# Mutating an antibody Fv against an SCP2 domain protein

The target was an SCP2 sterol-binding domain-containing protein from an Alphaproteobacteria bacterium.

Target sequence: MYSVGMSLEDLQQKIMTKLSLAPPLGAKIKFDCGEDGLILLDGTGPAPVFSTGAAAEAEADTTMHCTAETLRGIAAGTTDPTLAYMTGSLRIEGSLGYALKLAGILGD

Starting Fv, numbered sequentially along each chain: VH: QVQLVQSGAEVKKPGASVKVSCKASGYTFTDYWIQWVRQAPGQGLEWMGEINAYNGQTEYTENFKDRVTMTRDTSTSTVYMELSSLRSEDTAVYYCARFLIGAYYTITLDVWGQGTLVTVSS VL: DIQMTQSPSSLSASVGDRVTITCGASENIDDYLNWYQQKPGKAPKLLIYGTDNLEDGVPSRFSGSGSGTDFTLTISSLQPEDFATYYCQNLVTSPWTFGQGTKVEIK

Predicted starting complex, target first:
Amino acid sequence: MYSVGMSLEDLQQKIMTKLSLAPPLGAKIKFDCGEDGLILLDGTGPAPVFSTGAAAEAEADTTMHCTAETLRGIAAGTTDPTLAYMTGSLRIEGSLGYALKLAGILGD
Amino acid sequence: QVQLVQSGAEVKKPGASVKVSCKASGYTFTDYWIQWVRQAPGQGLEWMGEINAYNGQTEYTENFKDRVTMTRDTSTSTVYMELSSLRSEDTAVYYCARFLIGAYYTITLDVWGQGTLVTVSS
Amino acid sequence: DIQMTQSPSSLSASVGDRVTITCGASENIDDYLNWYQQKPGKAPKLLIYGTDNLEDGVPSRFSGSGSGTDFTLTISSLQPEDFATYYCQNLVTSPWTFGQGTKVEIK
């Protein structure tokens, strides 16, 4: 069974799980999956906080542009985030360093 | 061995265009962005822009966006940079370089072409 | 765009001297700062990446330090082959801007 909207909610939970095992990110990261949705991760506090809808339009240090499928693959470790960036499947606006640190955490 | 080999020196008049080639070998061409950097005589390095060899996406600085076009040919593993409406201040050595994300997500311009001198004179 | 400012623009030094070059960023770039060496008529050569990591084949007399907005390249004992121009570069976000360069000349 397959759903695009439920896929983004599943992604948020997977990201939360991965982040709980790593030091605080120290940055705000926006996931722009186009028509699949927009998610803001606030990693500046002691625990990560996700926002969607209008709240996800707030400023971020980094925006990661990719399909939900690409983001899911990065989070599951089946898509190499470095290769995704190098081939353009993952586009990064703002800080590349924070985006790569997050992608590394997710791809582990 | 990883190499970037550029086309030879060019002499142009103001108002003309120049197209510089950068041929890659020794690695998977489509896995890397290629950067373009120029250096006017006695001056520092100026980043002009970049092209994704896989999909042809480009990014240019504001200084060049109206006059530069970067393209690539995956069948020959070659990137091209074309600068139009040349002026005397465009006299410079033009370099291509490979963008590498390495271990621990470190970022480098690790391999450079030999440079192409473009002289713009009346 | 992030502006990179090097100091000094040039310096004269003798073989054996300790040389220090600084690079300031207009915004926080964490440790995404590279150093390049360029000799006349040659392409730049990667020297140090990520602030303090030596590229393979680079002598241990070269070292880098700093974080955030303030960075330093140090040559602990200058050698004849080290007379060159040195550039820092922002790698945190495009445009991947360079400092204006520091020319190291023999005294």
């Amino acid at each position: 069974m397959y759903s695009v909207g439920m896929s983004l909610e599943d992604l948020q939970q997977k990201i939360m799980t991965k982040l709980s095992l790593a030091p605080p990110l120290g940055a705000k990261i926006k996931f722009d999956c186009g028509e699949d949705g927009l998610i803001l991760l606030d990693g500046t506090g002691p625990a990560p906080v996700f926002s969607t809808g209008a709240a996800a339009e707030a400023e971020a240090d980094t925006t990661m542009h990719c399909t939900a499928e690409t983001l899911r693959g990065i989070a599951a470790g089946t898509t190499d985030p470095t290769l995704a960036y190098m081939t353009g499947s993952l586009r990064i606006e703002g800080s590349l360093g924070y985006a790569l640190k997050l992608a590394g955490i997710l791809g582990d | 061995q990883v190499q970037l080999v550029q086309s030879g020196a060019e002499v142009k008049k103001p108002g003309a265009s120049v197209k510089v080639s950068c041929k890659a070998s020794g690695y998977t061409f489509t896995d890397y962005w290629i950067q373009w950097v120029r250096q006017a005589p006695g001056q520092g390095l100026e980043w002009m822009g970049e092209i994704n060899a896989y999909n042809g996406q480009t990014e240019y600085t504001e200084n060049f966006k109206d006059r530069v076009t970067m393209t690539r040919d995956t069948s020959t593993s070659t990137v091209y940079m074309e600068l139009s409406s040349l002026r005397s201040e465009d006299t410079a050595v033009y370099y291509c370089a490979r963008f590498l994300i390495g271990a621990y997500y470190t970022i480098t311009l690790d391999v450079w072409g030999q440079g192409t001198l473009v002289t713009v004179s009346s | 765009d992030i502006q990179m400012t090097q100091s000094p623009s040039s310096l004269s030094a003798s073989v054996g001297d300790r040389v220090t070059i600084t690079c300031g960023a207009s915004e926080n770039i964490d440790d995404y700062l590279n150093w390049y060496q360029q000799k006349p008529g040659k392409a730049p050569k990667l020297l140090i990446y990520g602030t303090d990591n030596l590229e393979d084949g680079v002598p241990s007399r070269f070292s880098g330090s700093g974080s955030g907005t303030d960075f330093t390249l140090t040559i602990s004992s200058l050698q004849p082959e080290d007379f060159a121009t040195y550039y820092c570069q922002n790698l945190v976000t495009s445009p991947w801007t360079f400092g204006q360069g520091t020319k190291v000349e023999i005294k």

All structures and effects came from comparing computationally predicted interfaces, and none was measured.

## The VH loops and their surroundings

The first candidate carried VH F99R, replacing a CDR-H3 ring that lay against target M86 and L96. Relative to the reference, initially the starting Fv, the mutation was predicted to be highly detrimental to binding. No reliable complex emerged, probably because a charged side chain was poorly suited to two hydrophobic neighbours.

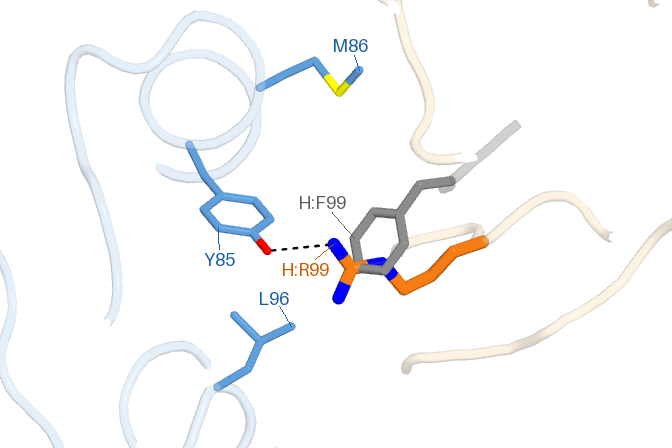
VH F99R with target Y85, M86 and L96, showing the old side chain in gray, the new one in orange and target residues in blue. The close-ups each come from a single predicted structure, whose polar contacts are dashed; the text follows the consensus of the predictions, so the two can differ.

VH Y54K changed a CDR-H2 tyrosine that rested on target T87. Given this mutation, the candidate was expected to roughly equal the reference in binding, and it was not kept. Lysine also reached T87, and VH Y105 picked up target A103, suggesting that position 54 did not need a ring.

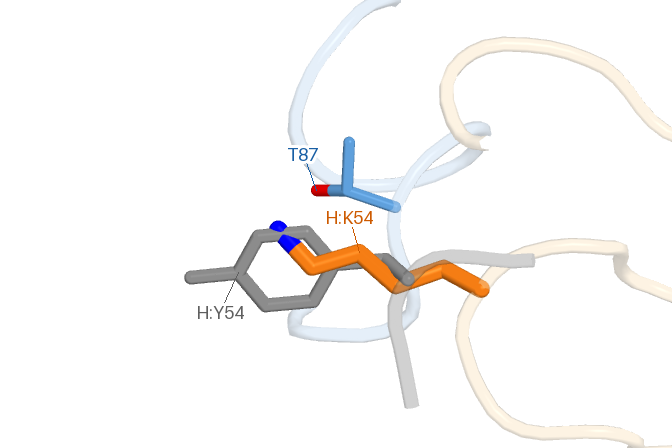
VH Y54K beside target T87.

VH Y105N altered a CDR-H3 tyrosine that covered target L100 and G104. Against the target, this form was predicted to perform far worse than the reference. It could not be placed with confidence. Glycine leaves room on a helix for a broad ring, and asparagine was probably too small and polar to substitute.

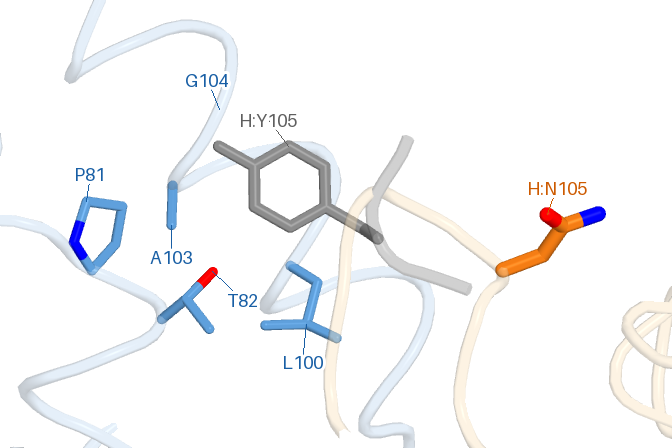
VH Y105N, laid onto the earlier pose, with target P81, T82, L100, A103 and G104.

VH D31N/N55G/L100Y/Y105S changed that tyrosine along with three residues that only grazed the target, among L83, M86, T87 and G88. Of the two designs, the better predicted binder was the reference. The candidate's pose was uncertain. Losing the ring was a plausible cause, though the four effects could not be separated.

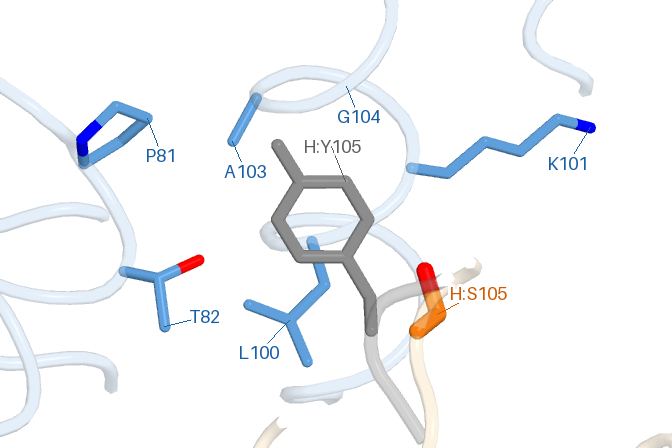
VH Y105S with target P81, T82, L100, K101, A103 and G104.

Next came VH Y32R/Y105V with VL Y32V/L91F. Besides the VH Y105 contacts, VH Y32 had brushed target M86, VL Y32 had packed against and hydrogen-bonded to the backbone of target G97, and VL L91 had no lasting contact. In this candidate, the modelled hold on the target was weaker. VH V105 lost steady contact and VL V32 only skimmed G97, while VH I101 left target M86 and VH Y104 met target K101. Both valines seemed too short to replace tyrosine.

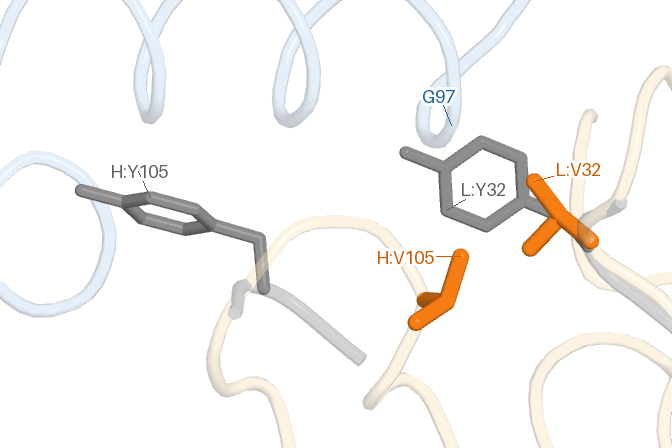
VH Y105V and VL Y32V near target G97, with the old binder laid onto the new pose.

VH I101W/Y105M replaced an isoleucine nestled among target T82, Y85, M86 and L100, plus the ring over target G104. The pair rendered the Fv far less potent in predicted binding, and no dependable pose was found. Tryptophan may have overfilled the site, methionine may have been a poor stand-in for a flat ring, or both.

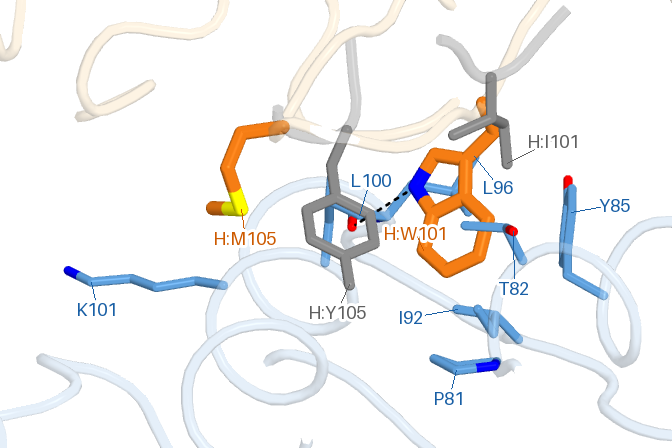
VH I101W/Y105M with target P81, T82, Y85, I92, L96, L100 and K101.

## CDR-L3 and the neighbouring loops

VL V92H changed a CDR-L3 residue whose backbone hydrogen-bonded to that of target L96. It was predicted to be highly beneficial for binding, and this candidate became the reference. Histidine kept that bond, added hydrogen bonds to target S95 and the G97 backbone, and packed against target G97 and Y98. Nearby, VL N28 bonded to Y98 and VL Y32 reached target L100, although VL Y32 and T93 lost their bonds to the target backbone. The larger side chain probably covered surface that valine could not reach.

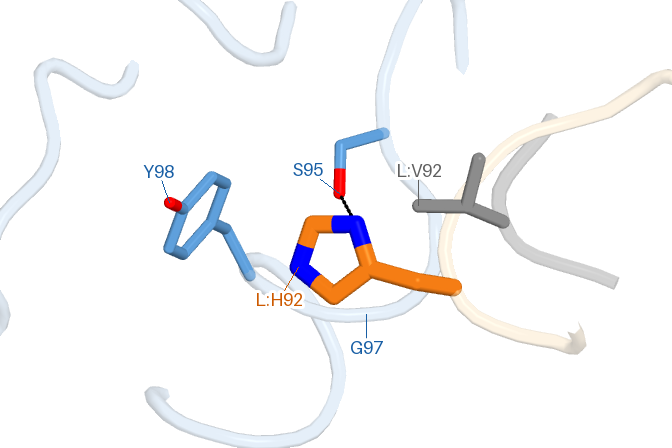
VL V92H with target S95, G97 and Y98.

VH L100I altered a CDR-H3 residue in glancing contact with target M86. Given this mutation, the candidate was expected to match the reference in binding, so leucine stayed. Isoleucine touched M86 just as lightly, and moving a branch at so marginal a contact apparently mattered little.

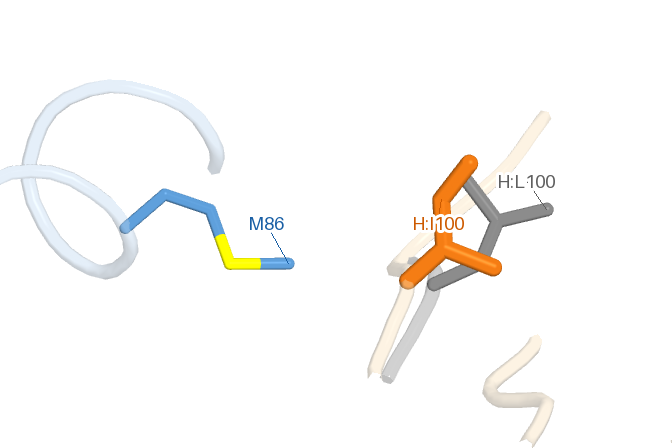
VH L100I beside target M86.

VL N28D replaced the CDR-L1 asparagine that now hydrogen-bonded to target Y98. This form was predicted to perform worse against the target than the reference. Aspartate made no stable contact, VL Y32 lost its packing with target L100 and VL H92 with target G97, though VL T93 gained target G94. Since the size hardly changed, the added charge or the missing amide donor was the likely cause.

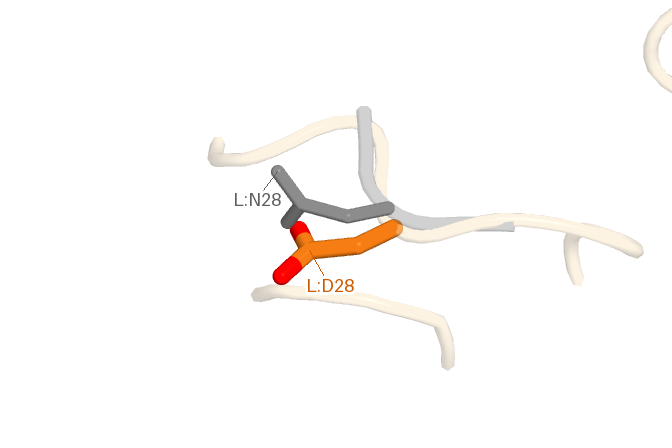
VL N28D, with the old binder laid onto the new pose and no target residue near enough to draw.

## Contacts along target Y85–T87 and S95–G104

VH N52L/Y105E was combined with VL Y32L/T93I. VH N52 had hydrogen-bonded to the backbone of target M86 and VL T93 to target S95, while the two tyrosines lined the target helix from G97 to G104. Of the two designs, the reference was by far the better predicted binder. VH L52 and VL I93 touched the same partners without hydrogen bonds, VH E105 made no steady contact, and VL L32 scarcely reached G97. VH F99 also left M86, and VL N28 lost target Y98. Several losses probably added up.

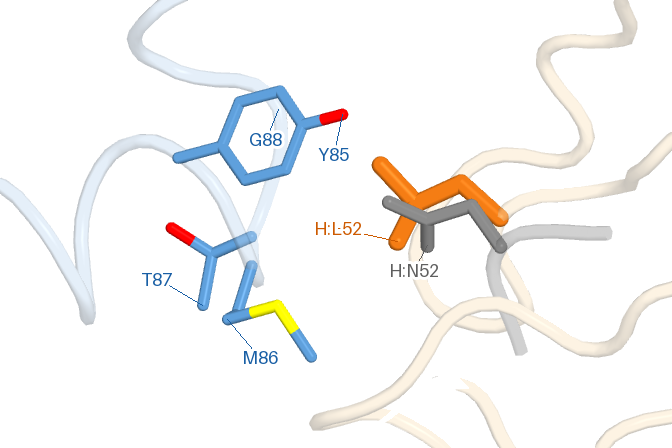
VH N52L with target Y85, M86, T87 and G88.

VH W33F with VL H92M changed a tryptophan lying against target Y85 and M86, and the histidine spanning target S95 to Y98. The computed hold on the target was stronger, making this candidate the new reference. Both replacements preserved the packing. Methionine gave up the side-chain bond to S95 but kept the backbone bonds, and VL Y32 regained its bond to target G97. Position 92 thus seemed to need reach more than polarity, although neither mutation could be credited alone.

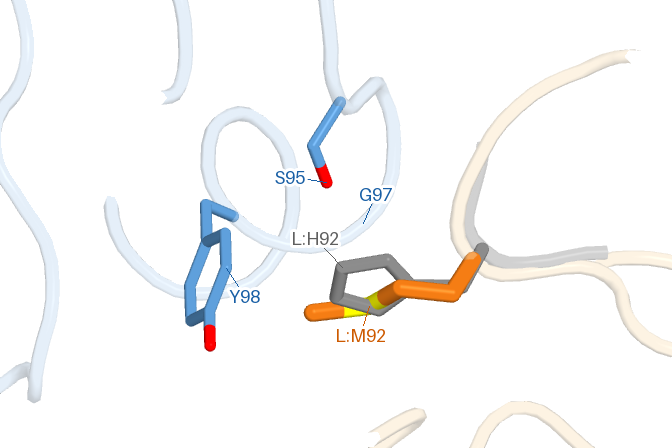
VL H92M with target S95, G97 and Y98.

VH Y54N/Y105I replaced one tyrosine on target T87 and another that by now contacted target P81, L100, A103 and G104. The mutations rendered the Fv much less potent in modelled binding. Asparagine still met T87, but isoleucine retained only L100, and VH F99 lost target M86. Because position 54 had tolerated lysine, the reduced coverage at 105 was the likelier cause.

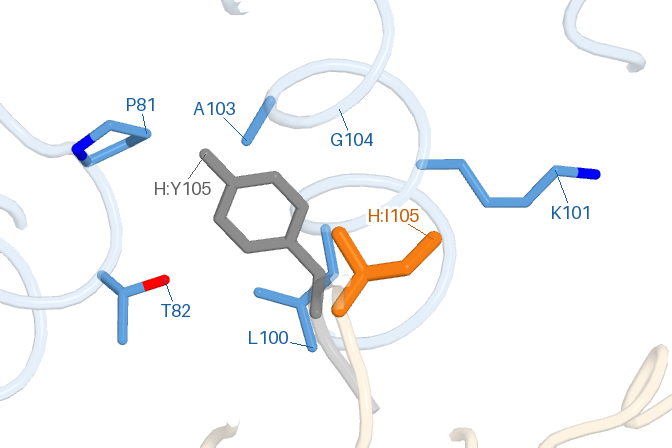
VH Y105I with target P81, T82, L100, K101, A103 and G104.

VH Y54L/Y105F revisited those tyrosines alongside VL Y32W/W96Y. VL Y32 had bonded to target G97 and touched target L100, and VL W96 had leaned on target L96. Relative to the reference, the set was predicted to be severely detrimental to binding. Both VH replacements kept their contacts, but VL W32 lacked the hydrogen bond and VL Y96 hardly met L96. VH F99 and I101 also lost target M86 and L100, respectively. The VL mutations may have unsettled the fit, though a role for the missing hydroxyl at VH 105 could not be excluded.

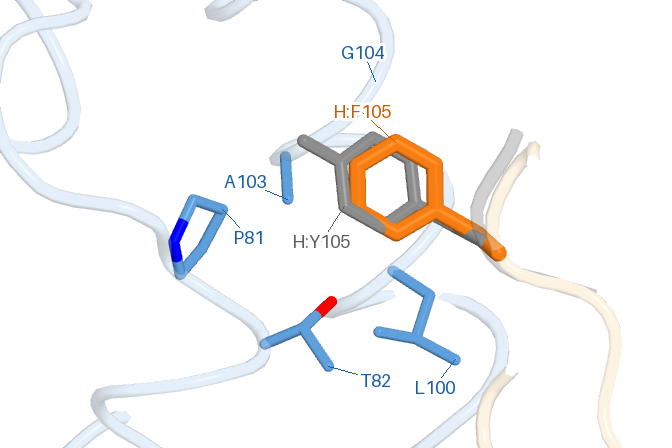
VH Y105F with target P81, T82, L100, A103 and G104.

## The rim around target T87, R91 and G94

VH Y54H changed only the tyrosine on target T87. With it, the candidate was expected to bind about as well as the reference, which stayed unchanged. Histidine met T87 as every other replacement had, consistent with an undemanding contact.

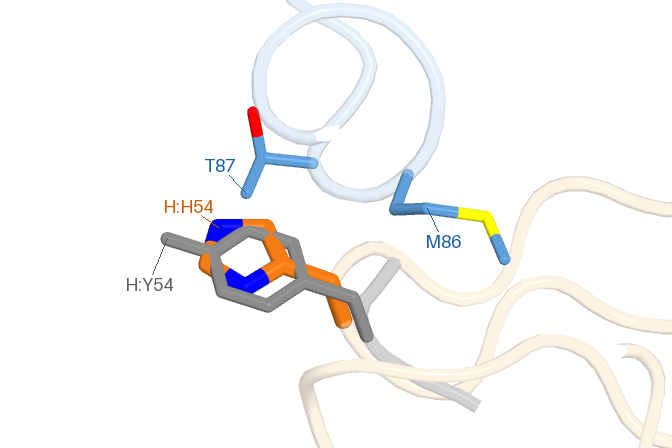
VH Y54H with target M86 and T87.

VH D31L/Y32F/Q57R came with VL T93R. VH D31 and Y32 had brushed target M86, VH Q57 had grazed target R91, and VL T93 had hydrogen-bonded to target S95. Against the target, this form was predicted to perform better than the reference, and it was kept. VL R93 lay along target G94 and S95, although both it and VL M92 now lacked a bond to S95. VH L31 and F32 made only light contact, and VH R57 packed against R91 despite their like charges. Added packing may have outweighed these costs, but the contacts did not clearly explain the gain.

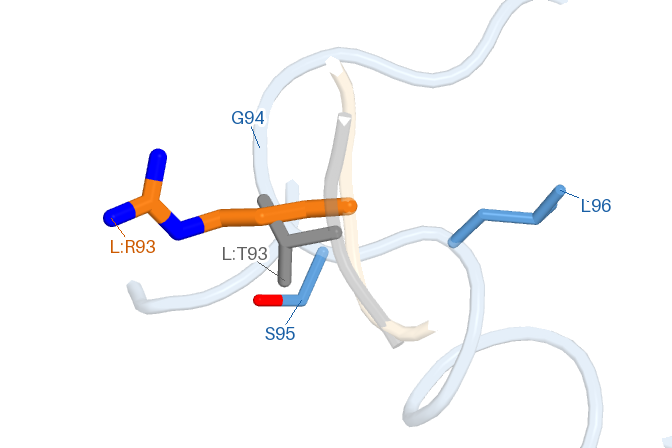
VL T93R with target G94, S95 and L96.

## The whole interface

That candidate was the best overall, with a confidently modelled interface and far better predicted binding than the start. It carried VH D31L/Y32F/W33F/Q57R and VL V92M/T93R.

Final Fv: VH: QVQLVQSGAEVKKPGASVKVSCKASGYTFTLFFIQWVRQAPGQGLEWMGEINAYNGRTEYTENFKDRVTMTRDTSTSTVYMELSSLRSEDTAVYYCARFLIGAYYTITLDVWGQGTLVTVSS VL: DIQMTQSPSSLSASVGDRVTITCGASENIDDYLNWYQQKPGKAPKLLIYGTDNLEDGVPSRFSGSGSGTDFTLTISSLQPEDFATYYCQNLMRSPWTFGQGTKVEIK

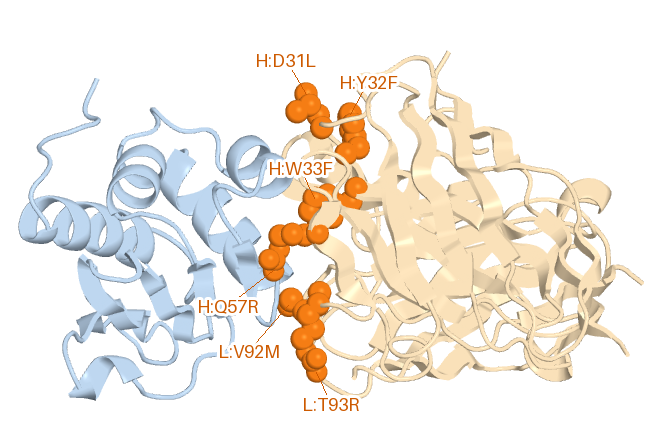
The final complex, with the target in pale blue, the binder in pale orange and side chains that differ from the start as orange spheres.

The predictions favored a hydrophobic centre, with VH F33, F99, I101 and I107 and VL W96 covering target Y85, M86, L96 and L100. Along the target's G97–G104 helix they favored tyrosines at VH 105 and VL 32. The clearest gain came at VL 92, from a side chain long enough to reach target G97 and Y98 while its backbone stayed hydrogen-bonded to the target. Histidine and methionine both served.

Polar contacts framed this centre: VH N52 bonded to the backbone of target M86, VL N28 bonded to target Y98, and VL D30 formed a salt bridge with target K101. VH 54 tolerated lysine or histidine and VH 100 isoleucine, without benefit.

The predictions disfavored arginine at VH 99, aspartate at VL 28 and asparagine at VH 105. Every other candidate that replaced VH Y105 or VL Y32 also fell behind, although always with further mutations present.